# A minibinder against the strands of the copper chaperone PCu(A)C

The binder covered a surface of PCu(A)C, a copper chaperone from Alphaproteobacteria, made mostly of β-strands, where valine and leucine side chains lay among arginines, glutamines and threonines. All structures here were computed, and each change in binding is a model's prediction for that mutant rather than a measurement.

Target sequence: MMFARRTLAAGILAASLAPLAAWAHEPQRGPNGGQKVDLGSSHAELVAEGNTLRLYLFDASDRPLPASGATAQAVVLAGGRQATVALAPSRDNLLEGQGDFTAVRGMRAVITLTLQGQRPAQARFTPMDQN

Starting binder, 94 residues: DEDLSEEERERLRRRELAILRPEPGMGGVALVFLENTPEAARLFERAWGVADRYAAEQAKRPVNEAALRELERQLEAIEAEVRAVVAEYRRRRQ

Predicted structure:
């Protein structure tokens, strides 16, 4: 949700323009087979497998963003149970961690990512949904 | 409590790190992240549902501002429930 109350609803342009609204809300398949979404000023891809979460970071130009210095925490609802998973830098653009959950269809995850020197950013994921 | 072990303090800290809204204006998700209890899961599901409806309303043209305000109120009510659960939990540990 954008906090800005001031809406610049200038006239609607032709529908042939890239749909900003569709881009802002549509999850995409990432290069690692996970769900890729906007997360702060960056993009992030979440892969859930077994009891493991893998979060791959990308900059605004979709280039891999180093995970060094970043931290993340996930809260997962899977199989009717809630679990917290700490995600830590592993290698390259990857943060990963394990938790008390099993990846299943319908699972939901909220990830809070803190890049070094930046405020926390949060996004919602459904990593096991069909894409 | 000042005489708690470091492990007990860390455990309490984890239970008190329920994510309600990490920053103002960050999408309006009030999340309760108490360790694996049925009430935490129920509150998570409710907050998730309100967040979904809020996003759907925000995408409409024209925007129905009354509907958005109602959904914000629902989110605030869920946050109040979360605070009550946390407060009760803290009381039982004293």
């Amino acid at each position: 949700m954008m906090f800005a109350r001031r809406t610049l609803a200038a006239g609607i342009l032709a529908a042939s323009l890239a749909p900003l609204a569709a881009w802002a809300h549509e999850p995409q398949r990432g290069p690692n087979g996970g769900q890729k979404v906007d997360l702060g000023s960056s993009h992030a891809e979440l892969v859930a497998e077994g009891n493991t979460l893998r979060l791959y970071l990308f900059d605004a130009s979709d280039r891999p963003l180093p995970a060094s210095g970043a931290t993340a925490q996930a809260v997962v609802l899977a199989g009717g149970r809630q679990a917290t998973v700490a995600l830590a830098p592993s290698r390259d653009n990857l943060l990963e961690g394990q938790g008390d959950f099993t990846a299943v269809r319908g699972m939901r995850a909220v990830i809070t990512l803190t890049l070094q020197g930046q405020r926390p950013a949060q996004a919602r994921f459904t990593p096991m949904d069909q894409n | 409590d000042e005489d708690l072990s470091e492990e007990e303090r860390e455990r309490l800290r984890r239970r008190e790190l329920a994510i309600l809204r990490p920053e103002p204006g960050m999408g309006g998700v009030a999340l309760v992240f108490l360790e694996n209890t049925p009430e935490a899961a129920r509150l998570f599901e409710r907050a998730w549902g309100v967040a979904d409806r809020y996003a759907a309303e925000q995408a409409k043209r024209p925007v129905n501002e009354a509907a958005l305000r109602e959904l914000e109120r629902q989110l605030e009510a869920i946050e109040a429930e979360v605070r009550a659960v946390v407060a009760e939990y803290r009381r039982r540990r004293q």

At the start, the binder's second helix laid Phe44 and Trp48 across a patch that included target Val75, Leu77 and Val110, while its Asp52 formed a salt bridge with target Arg124. The long loop before that helix made backbone hydrogen bonds to target Gln82. Each mutant was built on the best design so far, the baseline, and compared with it.

## The long loop beside target Gln82 and Thr84

L17F/E35D/N36G came out ahead in the prediction and became the baseline. Binder Leu17 and Glu35 had lacked steady contacts, but in the shifted pose Phe17 rested on target Gln122, and Asp35 hydrogen-bonded to target Gln82 and Thr84. Binder Asn36 had leaned on target Arg81; Gly36 instead made a backbone-to-backbone hydrogen bond with target Gln82, which lost its bond to binder Leu34. A shorter acid beside a flexible glycine may have fitted the strand better, though no swap was tested alone.

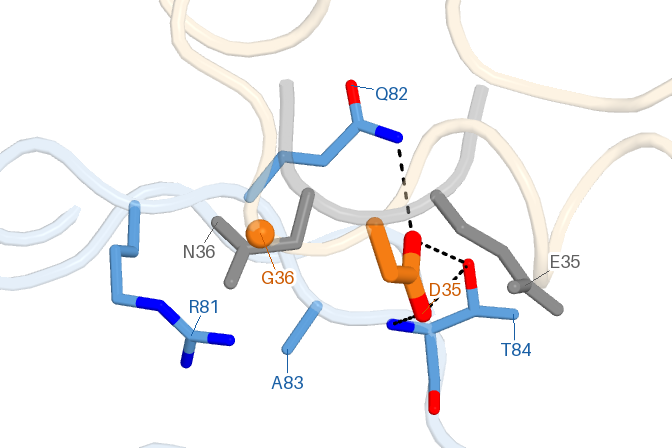
E35D/N36G near target Arg81, Gln82, Ala83 and Thr84, with old side chains in gray, new ones in orange and target residues in blue. In every panel, a dashed line is a polar contact in that particular model; the text goes by what most predictions agree on, which may be fewer bonds.

## The second helix and loop around the valine patch

F17L/P24M/W48Y underperformed badly in silico, and the model could not place it reliably. Binder Pro24 had held no steady contact, whereas Phe17 had touched target Gln122 and Trp48 had spanned target Arg108, Ala109, Val110, Arg124 and Thr126. Shrinking both aromatic side chains plausibly cost packing.

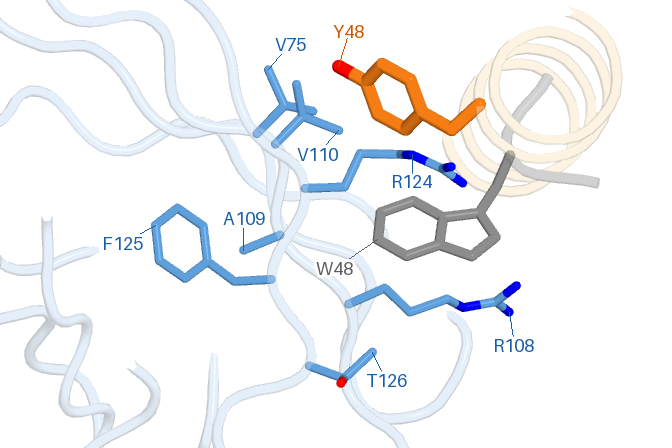
W48Y overlaid on the baseline pose, near target Arg108, Val110, Arg124 and Thr126.

For L31G/D35N/F44D, the predicted effect was strongly negative, and no dependable pose emerged. Binder Phe44 had covered target Val75, Leu77, Arg108 and Val110, a largely nonpolar site where an aspartate would be costly to bury. The mutant also neutralized the binder's hydrogen-bonding Asp35 and removed the Leu31 side chain, which had grazed target Thr84.

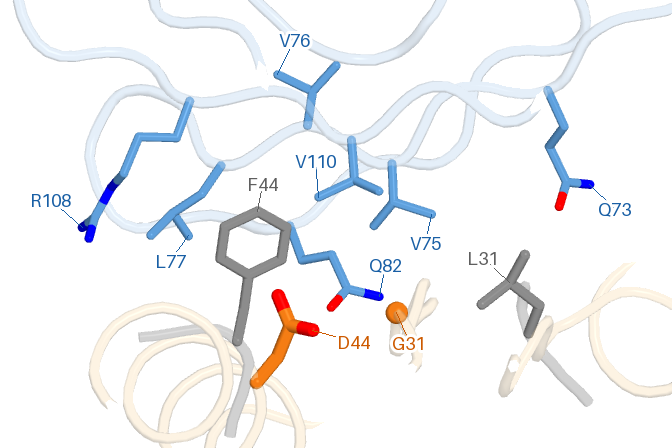
F44D and L31G on the baseline pose, with target Val75, Leu77, Gln82 and Val110.

L20M/A40Q/D52S was expected to be a much weaker binder. Its placement was uncertain, but serine could not keep the salt bridge from binder Asp52 to target Arg124, and glutamine may have crowded the spot where binder Ala40 met target Gln82. Binder Leu20 had only brushed target Val75.

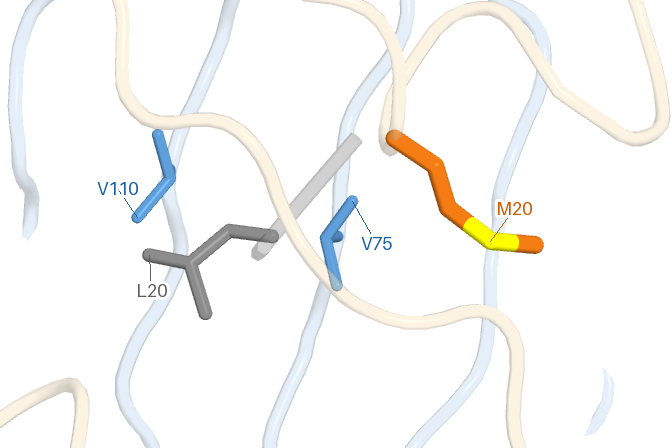
L20M superimposed on the baseline pose, beside target Val75 and Val110.

L20E/L31K/E45Q fell far behind in the prediction, without a trustworthy pose. Charges replaced binder leucines that had lightly touched target Val75 and Thr84. Binder Glu45, which had lain against target Leu77, lost the charge that paired it with target Arg108. Either kind of change could have mattered.

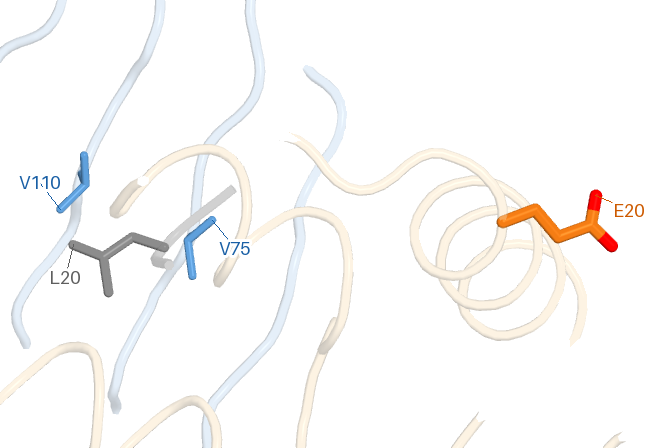
L20E set onto the baseline pose, beside target Val75 and Val110.

The swaps F17E/G36E/E57R were expected to hurt severely, and the complex could not be modelled with confidence. Glutamate removed the binder's ring from target Gln122 and may have disfavored the backbone shape that let binder Gly36 bond to target Gln82. Binder Glu57, on the second helix, had no steady target partner.

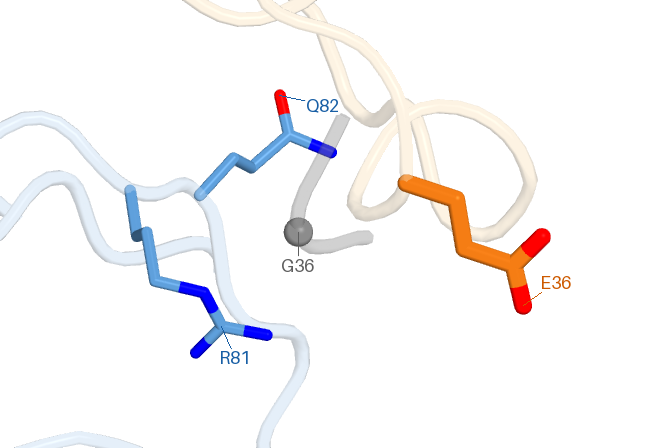
G36E overlaid on the baseline pose, next to target Arg81 and Gln82.

## Around target Gln122 and Arg124

L20F/A51M/A56R outperformed the baseline in silico and replaced it. On the binder's second helix, Ala51 had touched target Arg124, and the longer Met51 reached target Val110 as well. Binder Phe20 lost leucine's slight contact with target Val75, and position 56 stayed clear of the target. As the pose shifted, binder Leu31, Val32 and Asp52 settled against target Gln82, Thr84 and Arg124, respectively. Methionine's reach is an appealing explanation, but it was not isolated.

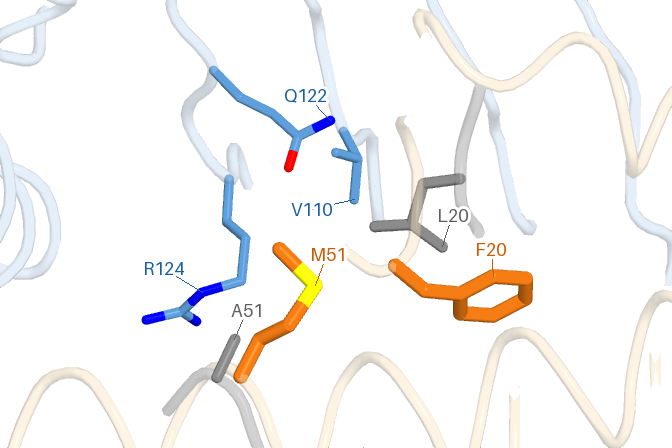
A51M and L20F near target Val110, Gln122 and Arg124, with the old binder laid onto the new pose.

The predicted effect of R21A alone was positive, and the swap was kept. In the binder's loop, Arg21 had skimmed target Gln122, and Ala21 only grazed that residue and target Thr112. The pose moved, giving binder Leu31 a backbone hydrogen bond to target Gln82 while binder Asp52 lost its packing against target Arg124. Removing a bulky positive side chain perhaps let the loop settle on this arginine-rich face.

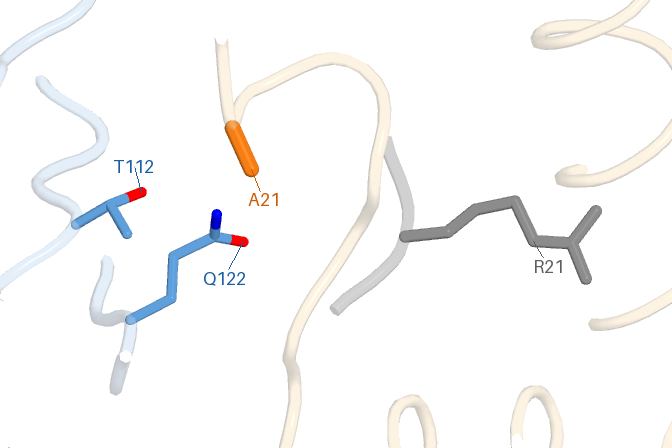
R21A beside target Thr112 and Gln122, with the old binder laid onto the new pose.

F17G/V32Y/W48E came out far behind in the prediction, with no reliable pose. Binder Phe17 had made a backbone hydrogen bond to target Gln122, and binder Val32 had rested on target Thr84. Glutamate at binder position 48 might seem suited to target Arg108 and Arg124, but it lacks the broad ring that had lain against them and Val110.

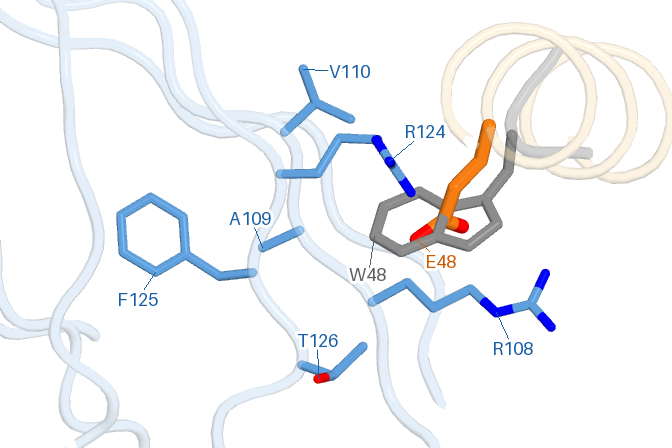
W48E on the baseline pose, among target Arg108, Val110, Arg124 and Thr126.

W48I by itself was expected to hurt greatly, and it left the binder's placement unresolved. Here the cause was isolated: a hydrophobic side chain alone did not suffice. Short, branched isoleucine presumably could not span target Arg108, Val110, Arg124 and Thr126 as the flat indole had.

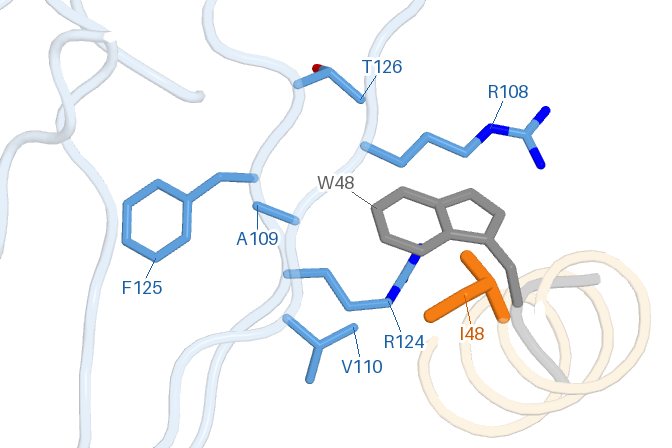
W48I overlaid on the baseline pose, facing target Arg108, Val110, Arg124 and Thr126.

## The interface core and its surroundings

A30G/E65R/E76D was expected to be a stronger binder and became the baseline. Neither binder loop position 30 nor third-helix positions 65 and 76 touched the target steadily, before or after. In the shifted pose, binder Phe17 reached target Pro120 and binder Met51 gained a backbone hydrogen bond to target Arg124, while binder Phe20 and Phe44 lost contact with target Val75 and Val76, respectively. These contacts did not clearly explain the gain.

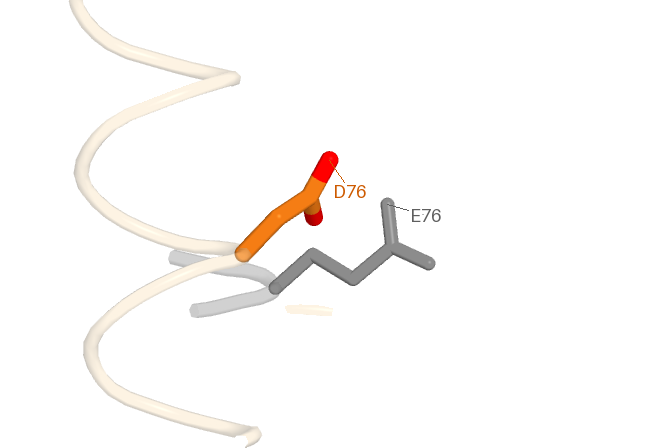
E76D, with no target residue close enough to be drawn.

In silico, F17L/F44E/M51E underperformed by a wide margin and yielded no convincing pose. Binder Phe44 had occupied the patch around target Val75, Leu77 and Val110, and binder Met51 had lain along target Arg124. Nearby arginines apparently did not compensate for putting acids there, although the binder also lost the Phe17 ring from target Thr112 and Pro120 through Gln122.

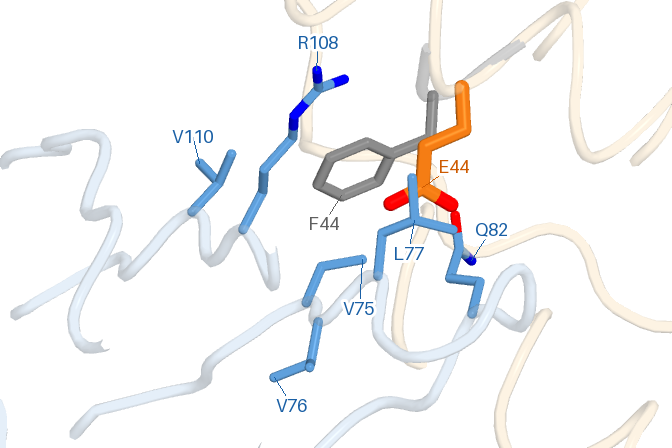
F44E set onto the baseline pose, against target Val75, Leu77, Arg108 and Val110.

G27S/A40G/Q58L was expected to help and was carried forward. Binder Gly40 touched target Gln82 more lightly than Ala40 had, and binder positions 27 and 58 remained without steady contacts, so the benefit was probably indirect. Binder Arg14 gained a hydrogen bond to the backbone of target Gly40, and binder Glu16 met target Gln122. Meanwhile binder Phe17 stopped packing against target Pro120 and Gln122, and binder Met51 lost its backbone bond.

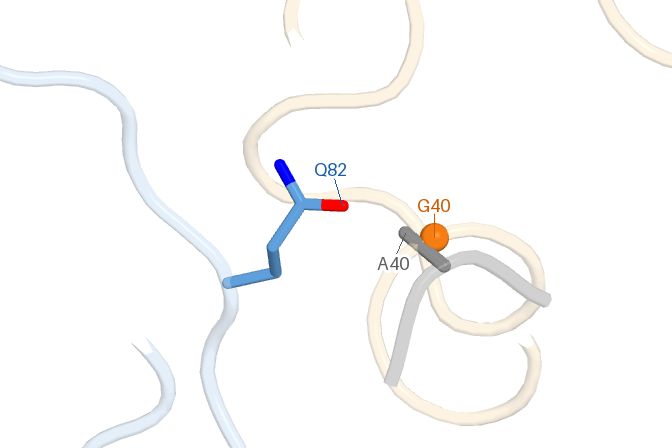
A40G next to target Gln82.

## The loop's two ends and the site around target Val110

With E16L/F20V/A21T, the predicted effect was negative. Binder Leu16 lost glutamate's contacts with target Pro120 and Gln122, whereas binder Val20 still covered target Val75 and Val110, and Thr21 stayed as marginal as alanine. Binder Arg14 left target Gly40 and sat near the like-charged target Arg119, and binder Phe17 traded its backbone bond to target Gln122 for packing. This rearrangement may have mattered more than the smaller side chain at position 20.

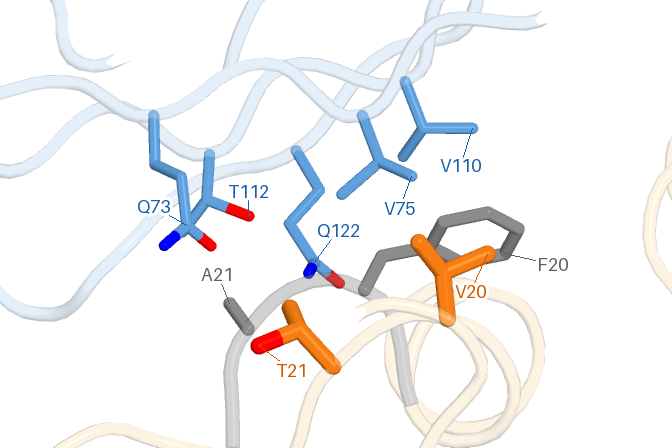
F20V/A21T with target Gln73, Val75, Val110, Thr112 and Gln122.

F17R/D35E/W48Y was expected to be a far weaker binder. The pose shifted, and binder Arg17 lay near target Arg119, a likely repulsion, without the former backbone bond to target Gln122. Binder Glu35 lost aspartate's hold on target Gln82, Ala83 and Thr84. Binder Tyr48 kept tryptophan's packing partners and added a hydrogen bond to the backbone of target Phe125, which did not rescue the mutant.

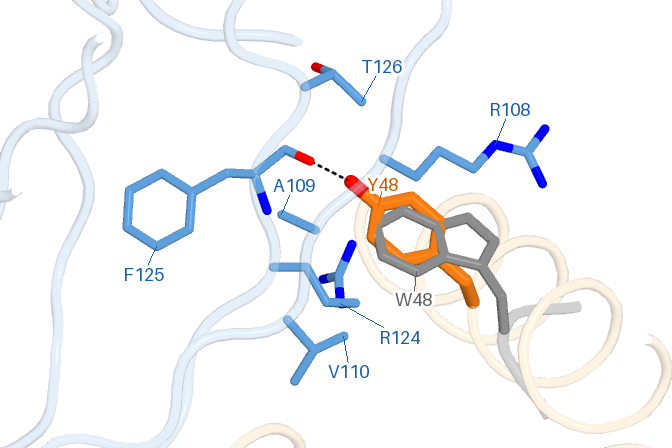
W48Y among target Arg108, Val110, Arg124, Phe125 and Thr126.

D35E/T37N/W48Y came out far behind the baseline in the prediction. Binder Glu35 kept the bonds to target Thr84 but lost the one to Gln82 and approached the like-charged target Asp100. Binder Tyr48 bonded to the backbone of target Phe125 but no longer reached Thr126. Binder loop position 37 made no steady contact either way, and binder Arg14 and Glu16 let go of target Gly40 and Gln122. Both D35E and W48Y looked conservative, yet either could have spoiled the fit.

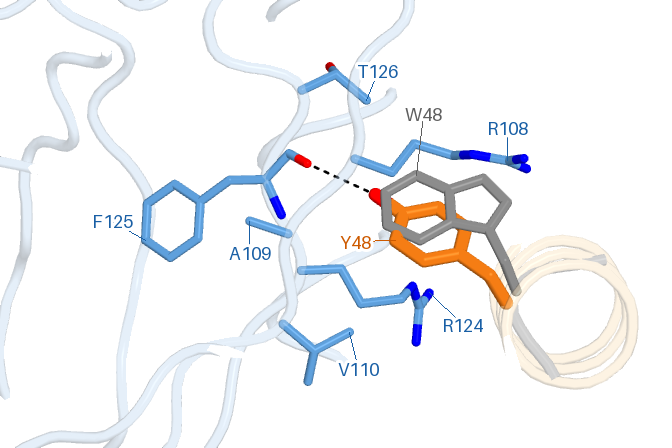
W48Y near target Arg108, Val110, Arg124 and Phe125, with the old binder laid onto the new pose.

## The whole interface

The best design was the baseline established by G27S/A40G/Q58L, which also carried L17F/E35D/N36G, L20F/A51M/A56R, R21A and A30G/E65R/E76D. It far outperformed the starting binder in silico, with a confidently predicted interface.

Final binder: DEDLSEEERERLRRREFAIFAPEPGMSGVGLVFLDGTPEGARLFERAWGVMDRYARELAKRPVNRAALRELERQLDAIEAEVRAVVAEYRRRRQ

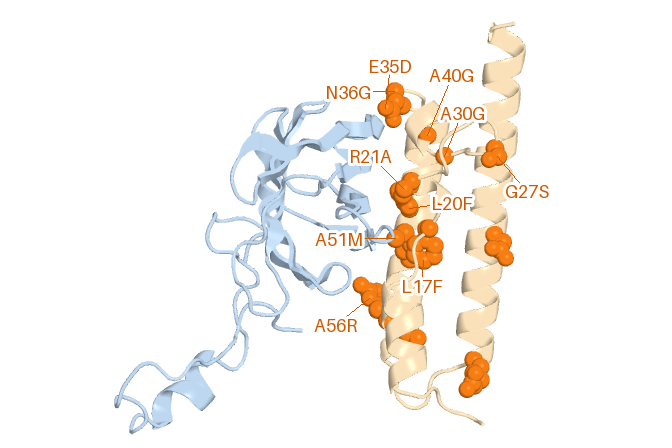
The final complex, with the target in pale blue, the binder in pale orange and side chains that differ from the start as orange spheres.

On the binder's second helix, the predictions favored large aromatics: Phe44 over target Val75 and Leu77, and Trp48 across target Arg108, Val110, Arg124 and Thr126. Binder Met51 and Asp52 supplied nonpolar packing and a negative charge for target Arg124. In the binder's loop, the favored combination was a short acid at 35 and glycine at 36, hydrogen-bonding along the target's Gln82 to Thr84 strand, with hydrophobic residues at 17, 20, 31 and 32 and a small side chain at 21. Binder Arg14 and Glu16 added contacts at target Gly40 and Gln122.

The predictions disfavored mutants that replaced binder Trp48, put acids at 44 or 51, lengthened Asp35, or brought positive charge near target Arg119. Only the preferences at binder positions 21 and 48 rested on single swaps; the rest were inferred from combinations and modelled contacts.